# Reshaping a two-helix interface against an actinomycete polyketide cyclase family protein

Our target was an Actinomycetes protein of the polyketide cyclase / dehydrase and lipid transport family, or possibly one domain of it. The site was a largely nonpolar patch where several loops met strand residues and one face of a helix. Every structure here was computed, and each verdict came from a prediction about the interface, with no affinity measured.

The target sequence: MATATGTIELASSAPDVWRAATDFGRFPEWLAIHRKWVGDHPVGPVVGESCQQEVVLLGPPATITWTVATVVPDTALELTGRGPSGIRARFSCSVASVGAITELTLELEFTGGPLTGPIDVMIEKSAKSQLEASLEKFRAMVS

The starting minibinder, 67 residues long: NEEREKLEAKRRMLRAMLEFTERRLKRAESGEDRNSEKGKEHIEFLREFIDAAKANLAMVEAELAAQ

Backbone model:
Amino acid sequence: MATATGTIELASSAPDVWRAATDFGRFPEWLAIHRKWVGDHPVGPVVGESCQQEVVLLGPPATITWTVATVVPDTALELTGRGPSGIRARFSCSVASVGAITELTLELEFTGGPLTGPIDVMIEKSAKSQLEASLEKFRAMVS
Amino acid sequence: NEEREKLEAKRRMLRAMLEFTERRLKRAESGEDRNSEKGKEHIEFLREFIDAAKANLAMVEAELAAQ
């Protein structure tokens, strides 16, 4: 299982950060692993809705079919996904107010398929690097 | 039979990942940034990934041969 977490501190309010981070149409502006939406995507997160995203992490582009599992407005989003060759994925976004700042935390998780043994470590390293790059772009986008 | 199909799918995906990454490595080794700190780190990372993927592939091939 490969997991990566990234956290960034923002001056924007929690509702503003939440709206930007869950605006699927804006993923091309900041989310480094995002290559394209395959077909339609939701305007905003609604539990039970599905969408397909082509992502690039280390191998060739891969399509993940996401389902929105959890939505707590202004606070949390969780997507669960299926990829090729039995790969399972989870993406979560958490927003919290901490004093005068807002913390945005992103988590990515991949398991199954060829993602066992030494390759897990490499996927994890790439995912962490790309989350950190994405969060820096997100900060610029909302500043 | 189901187990074999899963192993064959793993093998196909690992081979695709290797082919893709080997092309990336070749480009990185020929790029203008190959001698920069970031370029050297990128090349080393790609080599490590290739080694890891080859190890996983060898395990899958051994399992298929044992069936």
């Amino acid at each position: 299982m490969a997991t990566a977490t990234g956290t960034i501190e923002l001056a924007s309010s929690a509702p503003d950060v939440w709206r930007a981070a869950t605006d699927f149409g804006r993923f091309p502006e900041w989310l480094a692993i995002h290559r394209k939406w395959v077909g339609d995507h939701p305007v905003g997160p609604v539990v039970g809705e599905s969408c397909q995203q082509e992502v690039v992490l280390l191998g060739p582009p891969a399509t993940i079919t996401w389902t929105v599992a959890t939505v707590v407005p202004d606070t949390a989003l969780e997507l669960t996904g299926r990829g090729p060759s039995g790969i399972r994925a989870r993406f979560s976004c958490s927003v919290a107010s901490v004093g005068a700042i807002t913390e945005l935390t992103l988590e990515l998780e991949f398991t199954g398929g060829p993602l066992t043994g030494p390759i897990d470590v490499m996927i994890e390293k790439s995912a962490k690097s790309q989350l950190e790059a994405s969060l820096e772009k997100f900060r610029a986008m909302v500043s | 039979n189901e187990e074999r199909e899963k192993l064959e799918a793993k093998r196909r995906m690992l081979r695709a990942m290797l082919e893709f990454t080997e092309r990336r490595l070749k480009r990185a080794e020929s790029g203008e940034d190959r001698n920069s700190e970031k370029g050297k780190e990128h090349i080393e990372f790609l080599r490590e990934f290739i080694d890891a993927a080859k190890a996983n592939l060898a395990m899958v091939e051994a399992e298929l041969a044992a069936q």

The binder's first helix lay along the target's loops, near Pro60, Ser85 and Pro114. Its second faced the target helix bearing Ile119, Met122 and Lys125. In each round, a script mutated the best design so far, the current lead, and the result was compared with that lead. All mutations were in the binder.

## Round 1: p.Lys10His

We begin in the first helix, where Lys10 rested against the target's Gly113 and Pro114. With histidine there, the design was expected to be a much stronger binder, and it became the current lead. His10 touched the same residues, so the contacts alone did not explain the gain. Perhaps a compact ring suited this glycine-proline surface better than a long, flexible, charged chain.

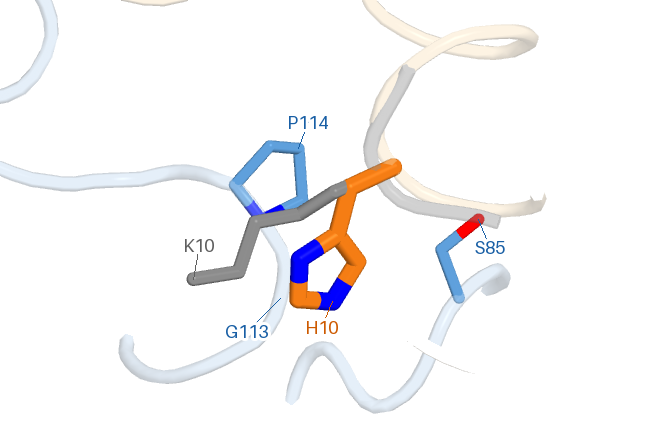
The p.Lys10His mutation near target Ser85, Gly113 and Pro114, with the old side chain gray, the new one orange and target residues blue. Each close-up shows one of several predicted models, with close polar atoms joined by dashes; the text follows the consensus of the predictions, so the two can differ.

## Round 2: p.Phe20His

Further along that helix, Phe20 covered the target's Gly59 and Pro60. Histidine left the predicted binding about the same, and the lead stood. His20 kept both contacts and added a hydrogen bond to the backbone of Gly59, which may only have repaid the cost of drawing a polar group out of water.

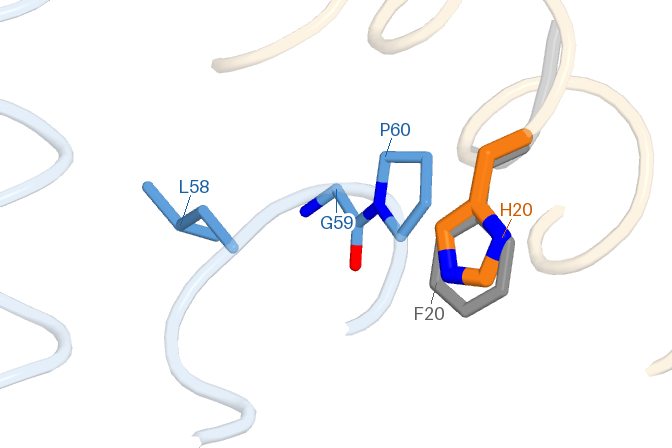
The p.Phe20His mutation beside target Leu58, Gly59 and Pro60.

## Round 3: p.Phe45Lys

In the second helix, Phe45 spanned the target's Leu58, Met122, Lys125 and Ser126. The lysine variant was expected to be a far weaker binder and was set aside. It could not be placed reliably on the target, so its contacts were unknown. Losing a broad ring over leucine and methionine was probably costly, and a positive charge near Lys125 may have added to the cost.

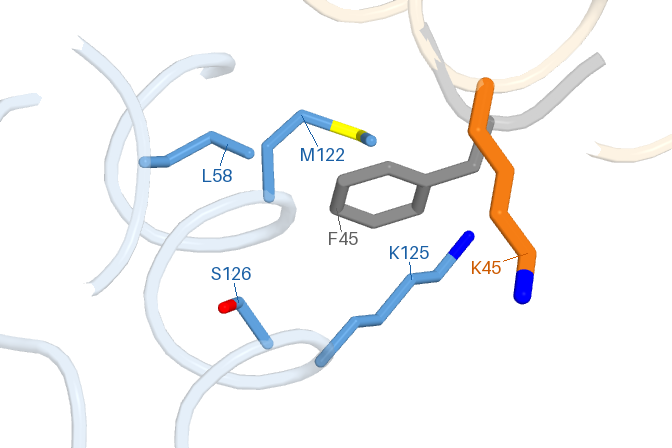
The p.Phe45Lys mutation with target Leu58, Met122, Lys125 and Ser126.

## Round 4: p.Ala9Ser and p.Asn56Arg

Here two mutations came together. Ala9 only grazed the target's Ser85, while Asn56 touched target Ile119 and hydrogen-bonded to the backbone of Pro114 and Thr116. The pair was expected to make a stronger binder, and both entered the current lead.

Ser9 formed a hydrogen bond to Ser85, and Arg56 formed one to Thr116 while staying against Ile119. Elsewhere, the binder's Glu48 lost a salt bridge to target Lys125, and its Phe49 lost touch with Ile119. The new hydrogen bonds may have helped, but neither mutation could be credited alone.

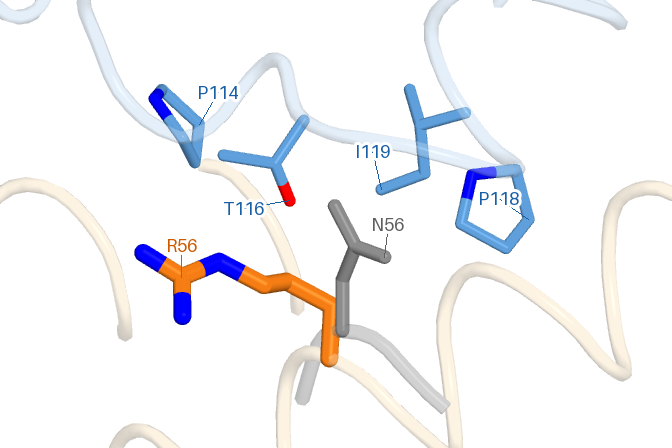
The p.Asn56Arg mutation among target Pro114, Thr116, Pro118 and Ile119.

## Round 5: p.Ser9Tyr

Ser9, with its hydrogen bond to target Ser85, next became tyrosine. A much weaker binder was expected, so serine stayed. Tyr9 leaned on Ser85 without the hydrogen bond, and the binder's Met13 lost contact with that serine, although its Phe20 reached target Leu58. The bulky ring had probably disturbed a close fit that suited a small side chain.

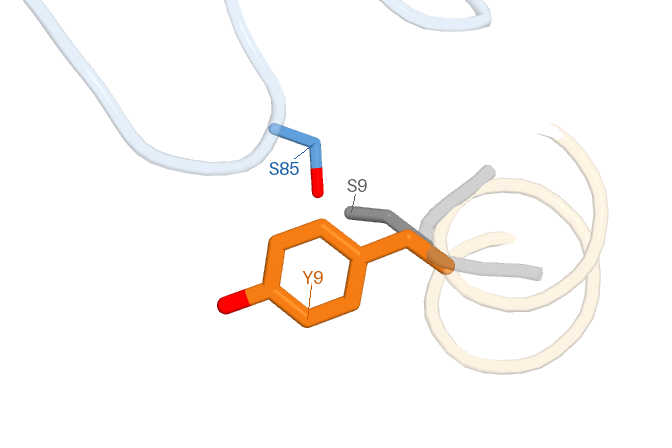
The p.Ser9Tyr mutation next to target Ser85.

## Round 6: p.Met13Glu

One helical turn along, Met13 lay against the target's Ser85, Ile87 and Pro114. Glutamate gave what was expected to be a weaker binder, and it was dropped. Glu13 touched Pro84, Ser85 and Pro114 but missed Ile87, and the binder's Arg56 lost its hydrogen bond to target Thr116. A carboxylate was likely a poor match for this mostly nonpolar spot.

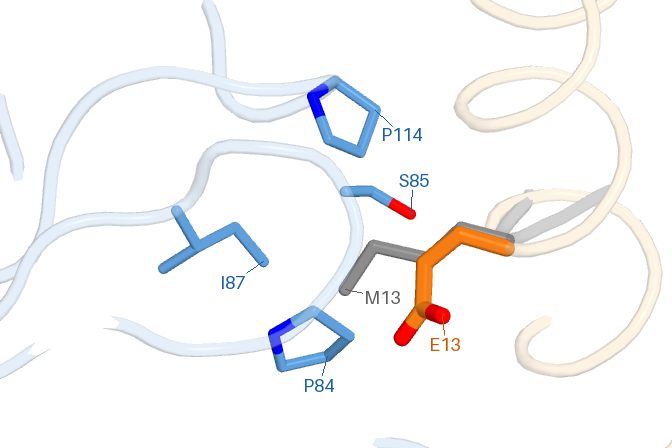
The p.Met13Glu mutation with target Pro84, Ser85, Ile87 and Pro114.

## Round 7: p.Leu14Phe

Its neighbor Leu14 touched the target's Pro114. The phenylalanine version was expected to be a weaker binder, leaving the lead unchanged. Phe14 kept Pro114 and reached target Ile119, as did the binder's Phe49. However, the binder's His10 came away from Gly113 and its Ala52 from Pro118, suggesting that the extra bulk unsettled the surrounding fit.

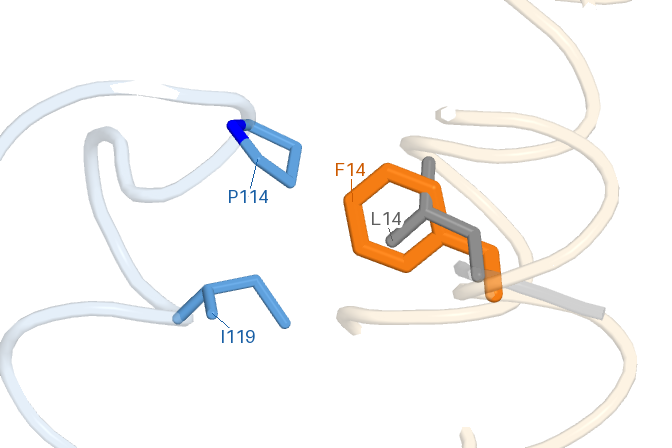
The p.Leu14Phe mutation near target Pro114 and Ile119.

## Round 8: p.Phe20His

Phe20, still over the target's Gly59 and Pro60, was exchanged for histidine in the updated lead. The variant was expected to be neither a stronger nor a weaker binder, and was not kept. His20 again held both contacts and bonded to the Gly59 backbone, apparently an even trade.

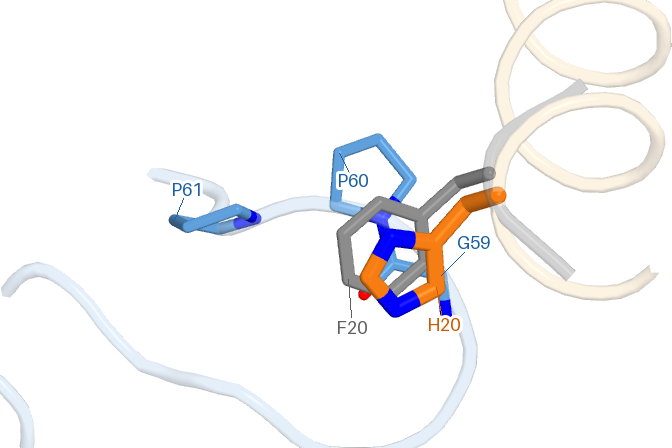
The p.Phe20His mutation beside target Gly59, Pro60 and Pro61.

## Round 9: p.Arg56Val

Back in the second helix, Arg56 hydrogen-bonded to the target's Thr116 and touched Ile119. With valine, the design was expected to be a stronger binder, and it took over as the current lead.

Val56 gave up the hydrogen bond and settled against target Pro118 and Ile119, while the binder's Glu48 regained its salt bridge to Lys125. A short nonpolar side chain plausibly suited proline and isoleucine better than arginine had, though the restored bridge may also have contributed.

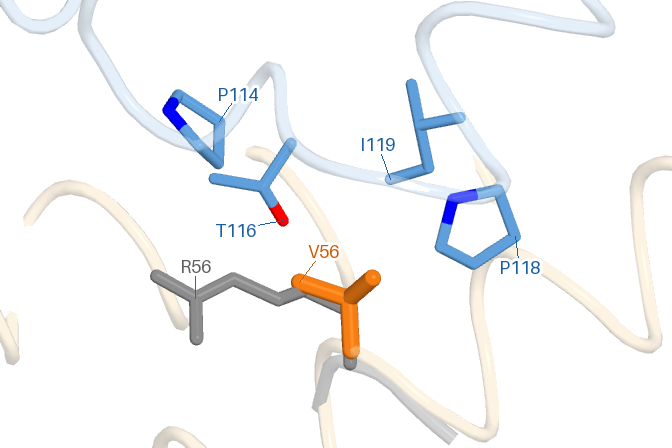
The p.Arg56Val mutation among target Pro114, Thr116, Pro118 and Ile119.

## Round 10: p.Met13Phe

Met13, against the target's Ser85, Ile87 and Pro114, now became phenylalanine. Predicted binding hardly moved, so methionine remained. Phe13 kept those contacts and added Pro84, and the binder's Ser9 gained a backbone hydrogen bond with Ser85. Taken with the glutamate result, this suggested that nonpolar character mattered more here than exact shape.

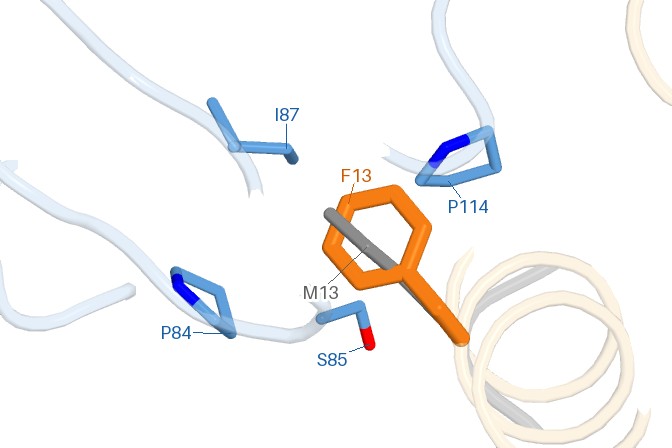
The p.Met13Phe mutation with target Pro84, Ser85, Ile87 and Pro114.

## Round 11: p.Phe20His

Histidine once more replaced Phe20 over the target's Gly59 and Pro60, this time with Val56 in the binder. An equally strong binder, roughly, was expected, and the lead held. The familiar contacts and Gly59 hydrogen bond appeared, and the binder's Val56 touched target Thr116, with no evident benefit.

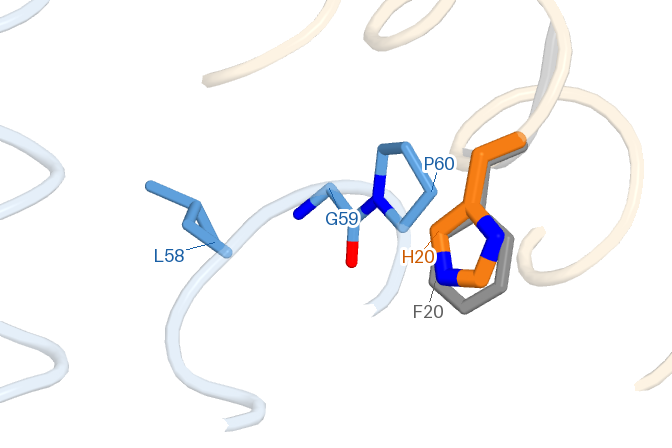
The p.Phe20His mutation near target Leu58, Gly59 and Pro60.

## Round 12: p.Phe20Tyr

Then Phe20, on the same Gly59 and Pro60 surface of the target, became tyrosine. This design was expected to be a comparable binder and was not adopted. Tyr20 made the same contacts, suggesting that the loop accepted any of these flat rings.

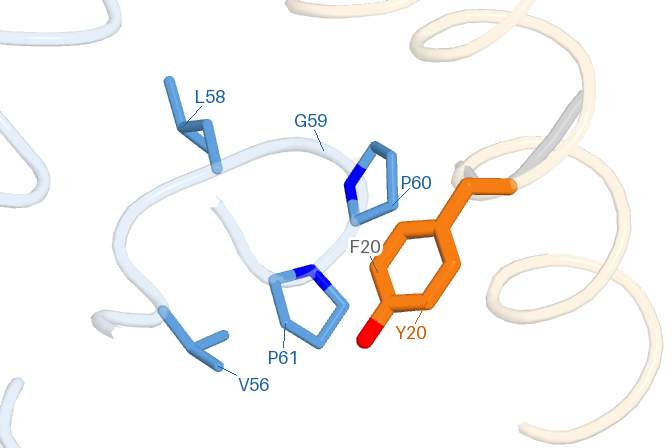
The p.Phe20Tyr mutation with the target's Val56, Leu58, Gly59, Pro60 and Pro61.

## Round 13: p.Ala53Met

Ala53, in the second helix, only brushed the target's Ile119. Methionine brought no clear change in expected binding, so alanine stayed. Met53 made fuller contact with Ile119 and the binder's Val56 reached target Thr116, but its Phe45 lost Ser126. The gains and the loss may have cancelled.

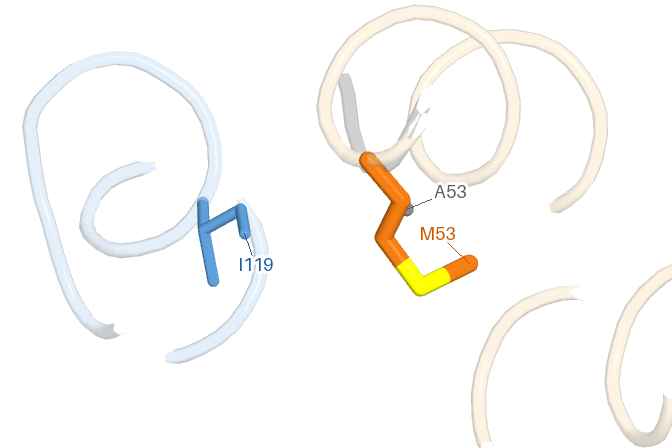
The p.Ala53Met mutation next to target Ile119.

## Round 14: p.Phe45Met

Methionine was also tried in place of Phe45, which spanned the target's Leu58, Met122, Lys125 and Ser126. The result was expected to be a weaker binder and was discarded. Met45 retained only a glancing contact with Met122. Being nonpolar was apparently not enough, and the breadth of the ring seemed to matter.

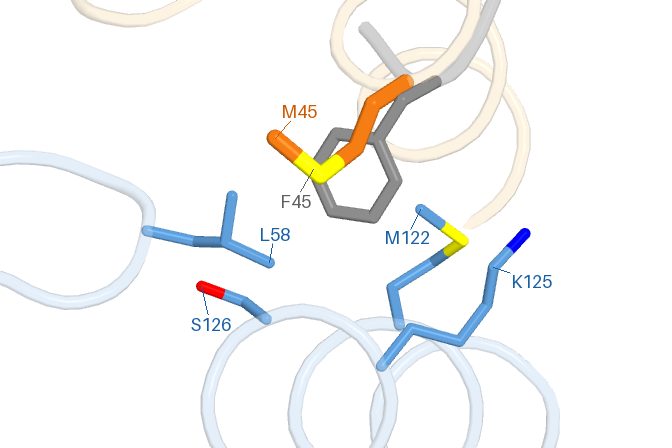
The p.Phe45Met mutation with target Leu58, Met122, Lys125 and Ser126.

## Round 15: p.His10Asp

His10, resting on the target's Gly113 and Pro114, became aspartate. We were left with a design expected to be a weaker binder, so histidine was retained. Asp10 held Pro114 but lost Gly113. Both lysine and aspartate had now fared worse than histidine, consistent with a loop that preferred a ring to a charge of either sign.

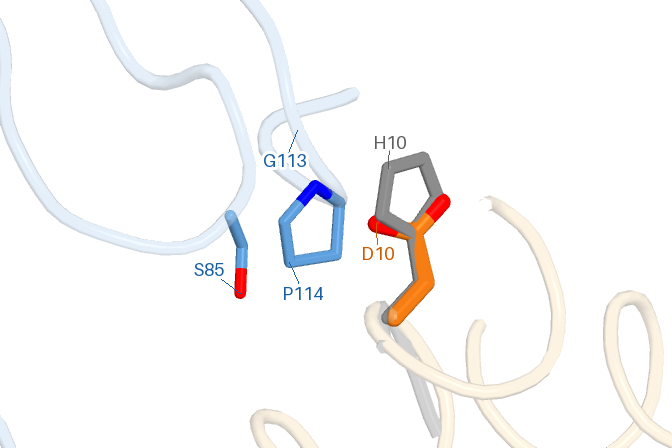
The p.His10Asp mutation near target Ser85, Gly113 and Pro114.

## Round 16: p.Phe49Val

Phe49 sat against the target's Leu58 and Met122. Valine was expected to give a stronger binder, and this design became the current lead. Val49 kept both contacts, while the binder's Met17 reached target Leu58 and its Val56 reached Thr116. The smaller side chain may have let neighboring residues settle closer to the target.

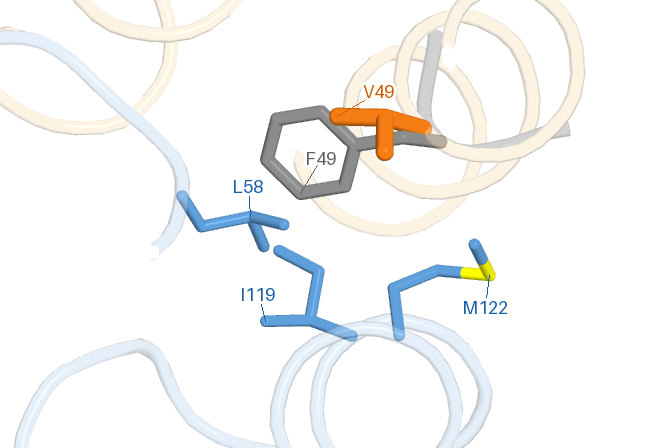
The p.Phe49Val mutation among target Leu58, Ile119 and Met122.

## Round 17: p.Glu48Asp

Next door, Glu48 touched the target's Met122 and formed a salt bridge with Lys125. Shortening it to aspartate left expected binding essentially unchanged, and glutamate stayed. Asp48 kept Met122 but lost the bridge, which suggested that this charge pair contributed little on its own.

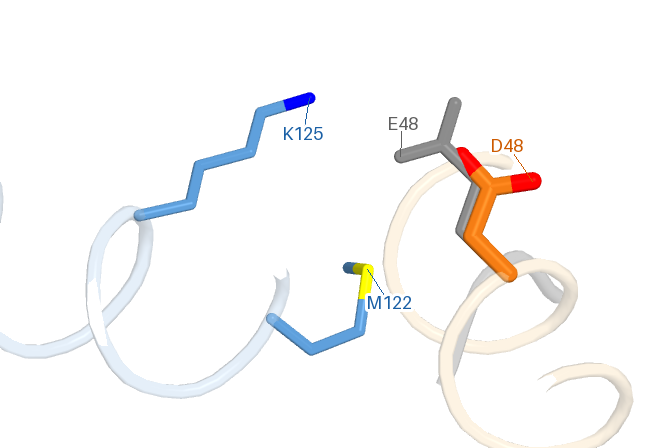
The p.Glu48Asp mutation beside target Met122 and Lys125.

## Round 18: p.Phe45Glu

Phe45, now against the target's Leu58, Met122 and Ser126, was changed to glutamate. A weaker binder was expected, and the lead was kept. Glu45 lost those contacts and only skimmed target Lys125. A nearby opposite charge seemingly could not make up for the missing ring.

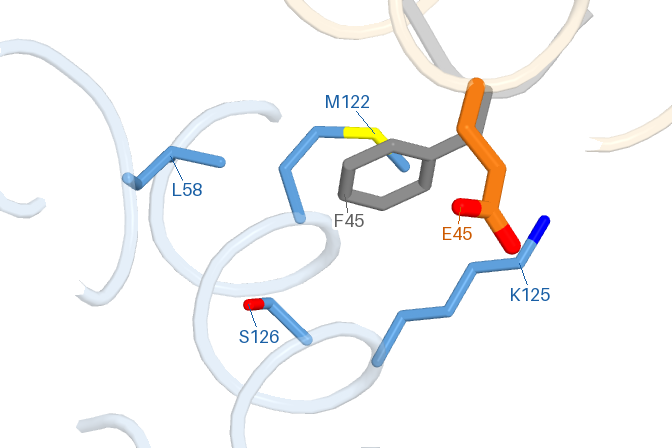
The p.Phe45Glu mutation with target Leu58, Met122, Lys125 and Ser126.

## The final design

The best design overall came from round 16. It carried p.Ala9Ser, p.Lys10His, p.Phe49Val and p.Asn56Val, the last by way of arginine. Its interface was predicted with confidence, and it was expected to be a far stronger binder than the starting design.

Its sequence: NEEREKLESHRRMLRAMLEFTERRLKRAESGEDRNSEKGKEHIEFLREVIDAAKAVLAMVEAELAAQ

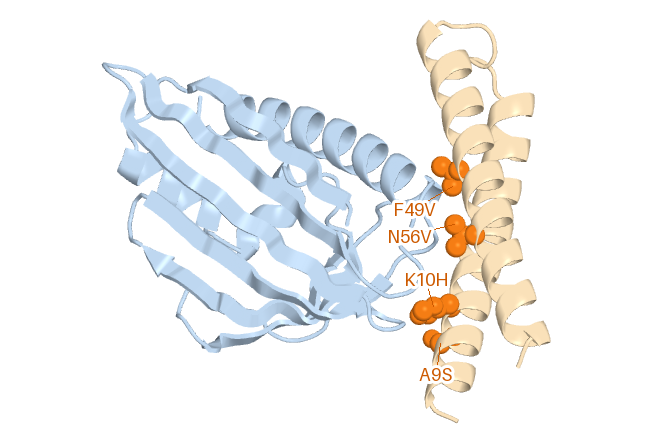
The whole final complex, with the target pale blue, the binder pale orange and side chains that differ from the start as orange spheres.

## What this target wants from a binder

On the binder's first helix, the predictions favored histidine at position 10 against target Gly113 and Pro114, supported by leucine at 14 and a nonpolar residue at 13 reaching target Ile87. At position 9 they preferred a small serine, hydrogen-bonded to target Ser85, over tyrosine. Position 20 accepted phenylalanine, histidine or tyrosine over target Gly59 and Pro60.

On the second helix, they favored phenylalanine at 45 and valine at 49, both against target Leu58 and Met122. Valine at 56 joined alanine at 52 over target Pro118 and Ile119, and either acidic residue served at 48.

The predictions argued against the charged side chains tried at 10, 13, 45 and 56, against bulky rings at 9, 14 and 49, and against methionine at 45. Overall, they favored well-sized, mostly uncharged side chains, and an extra contact or hydrogen bond was often not enough to improve a design.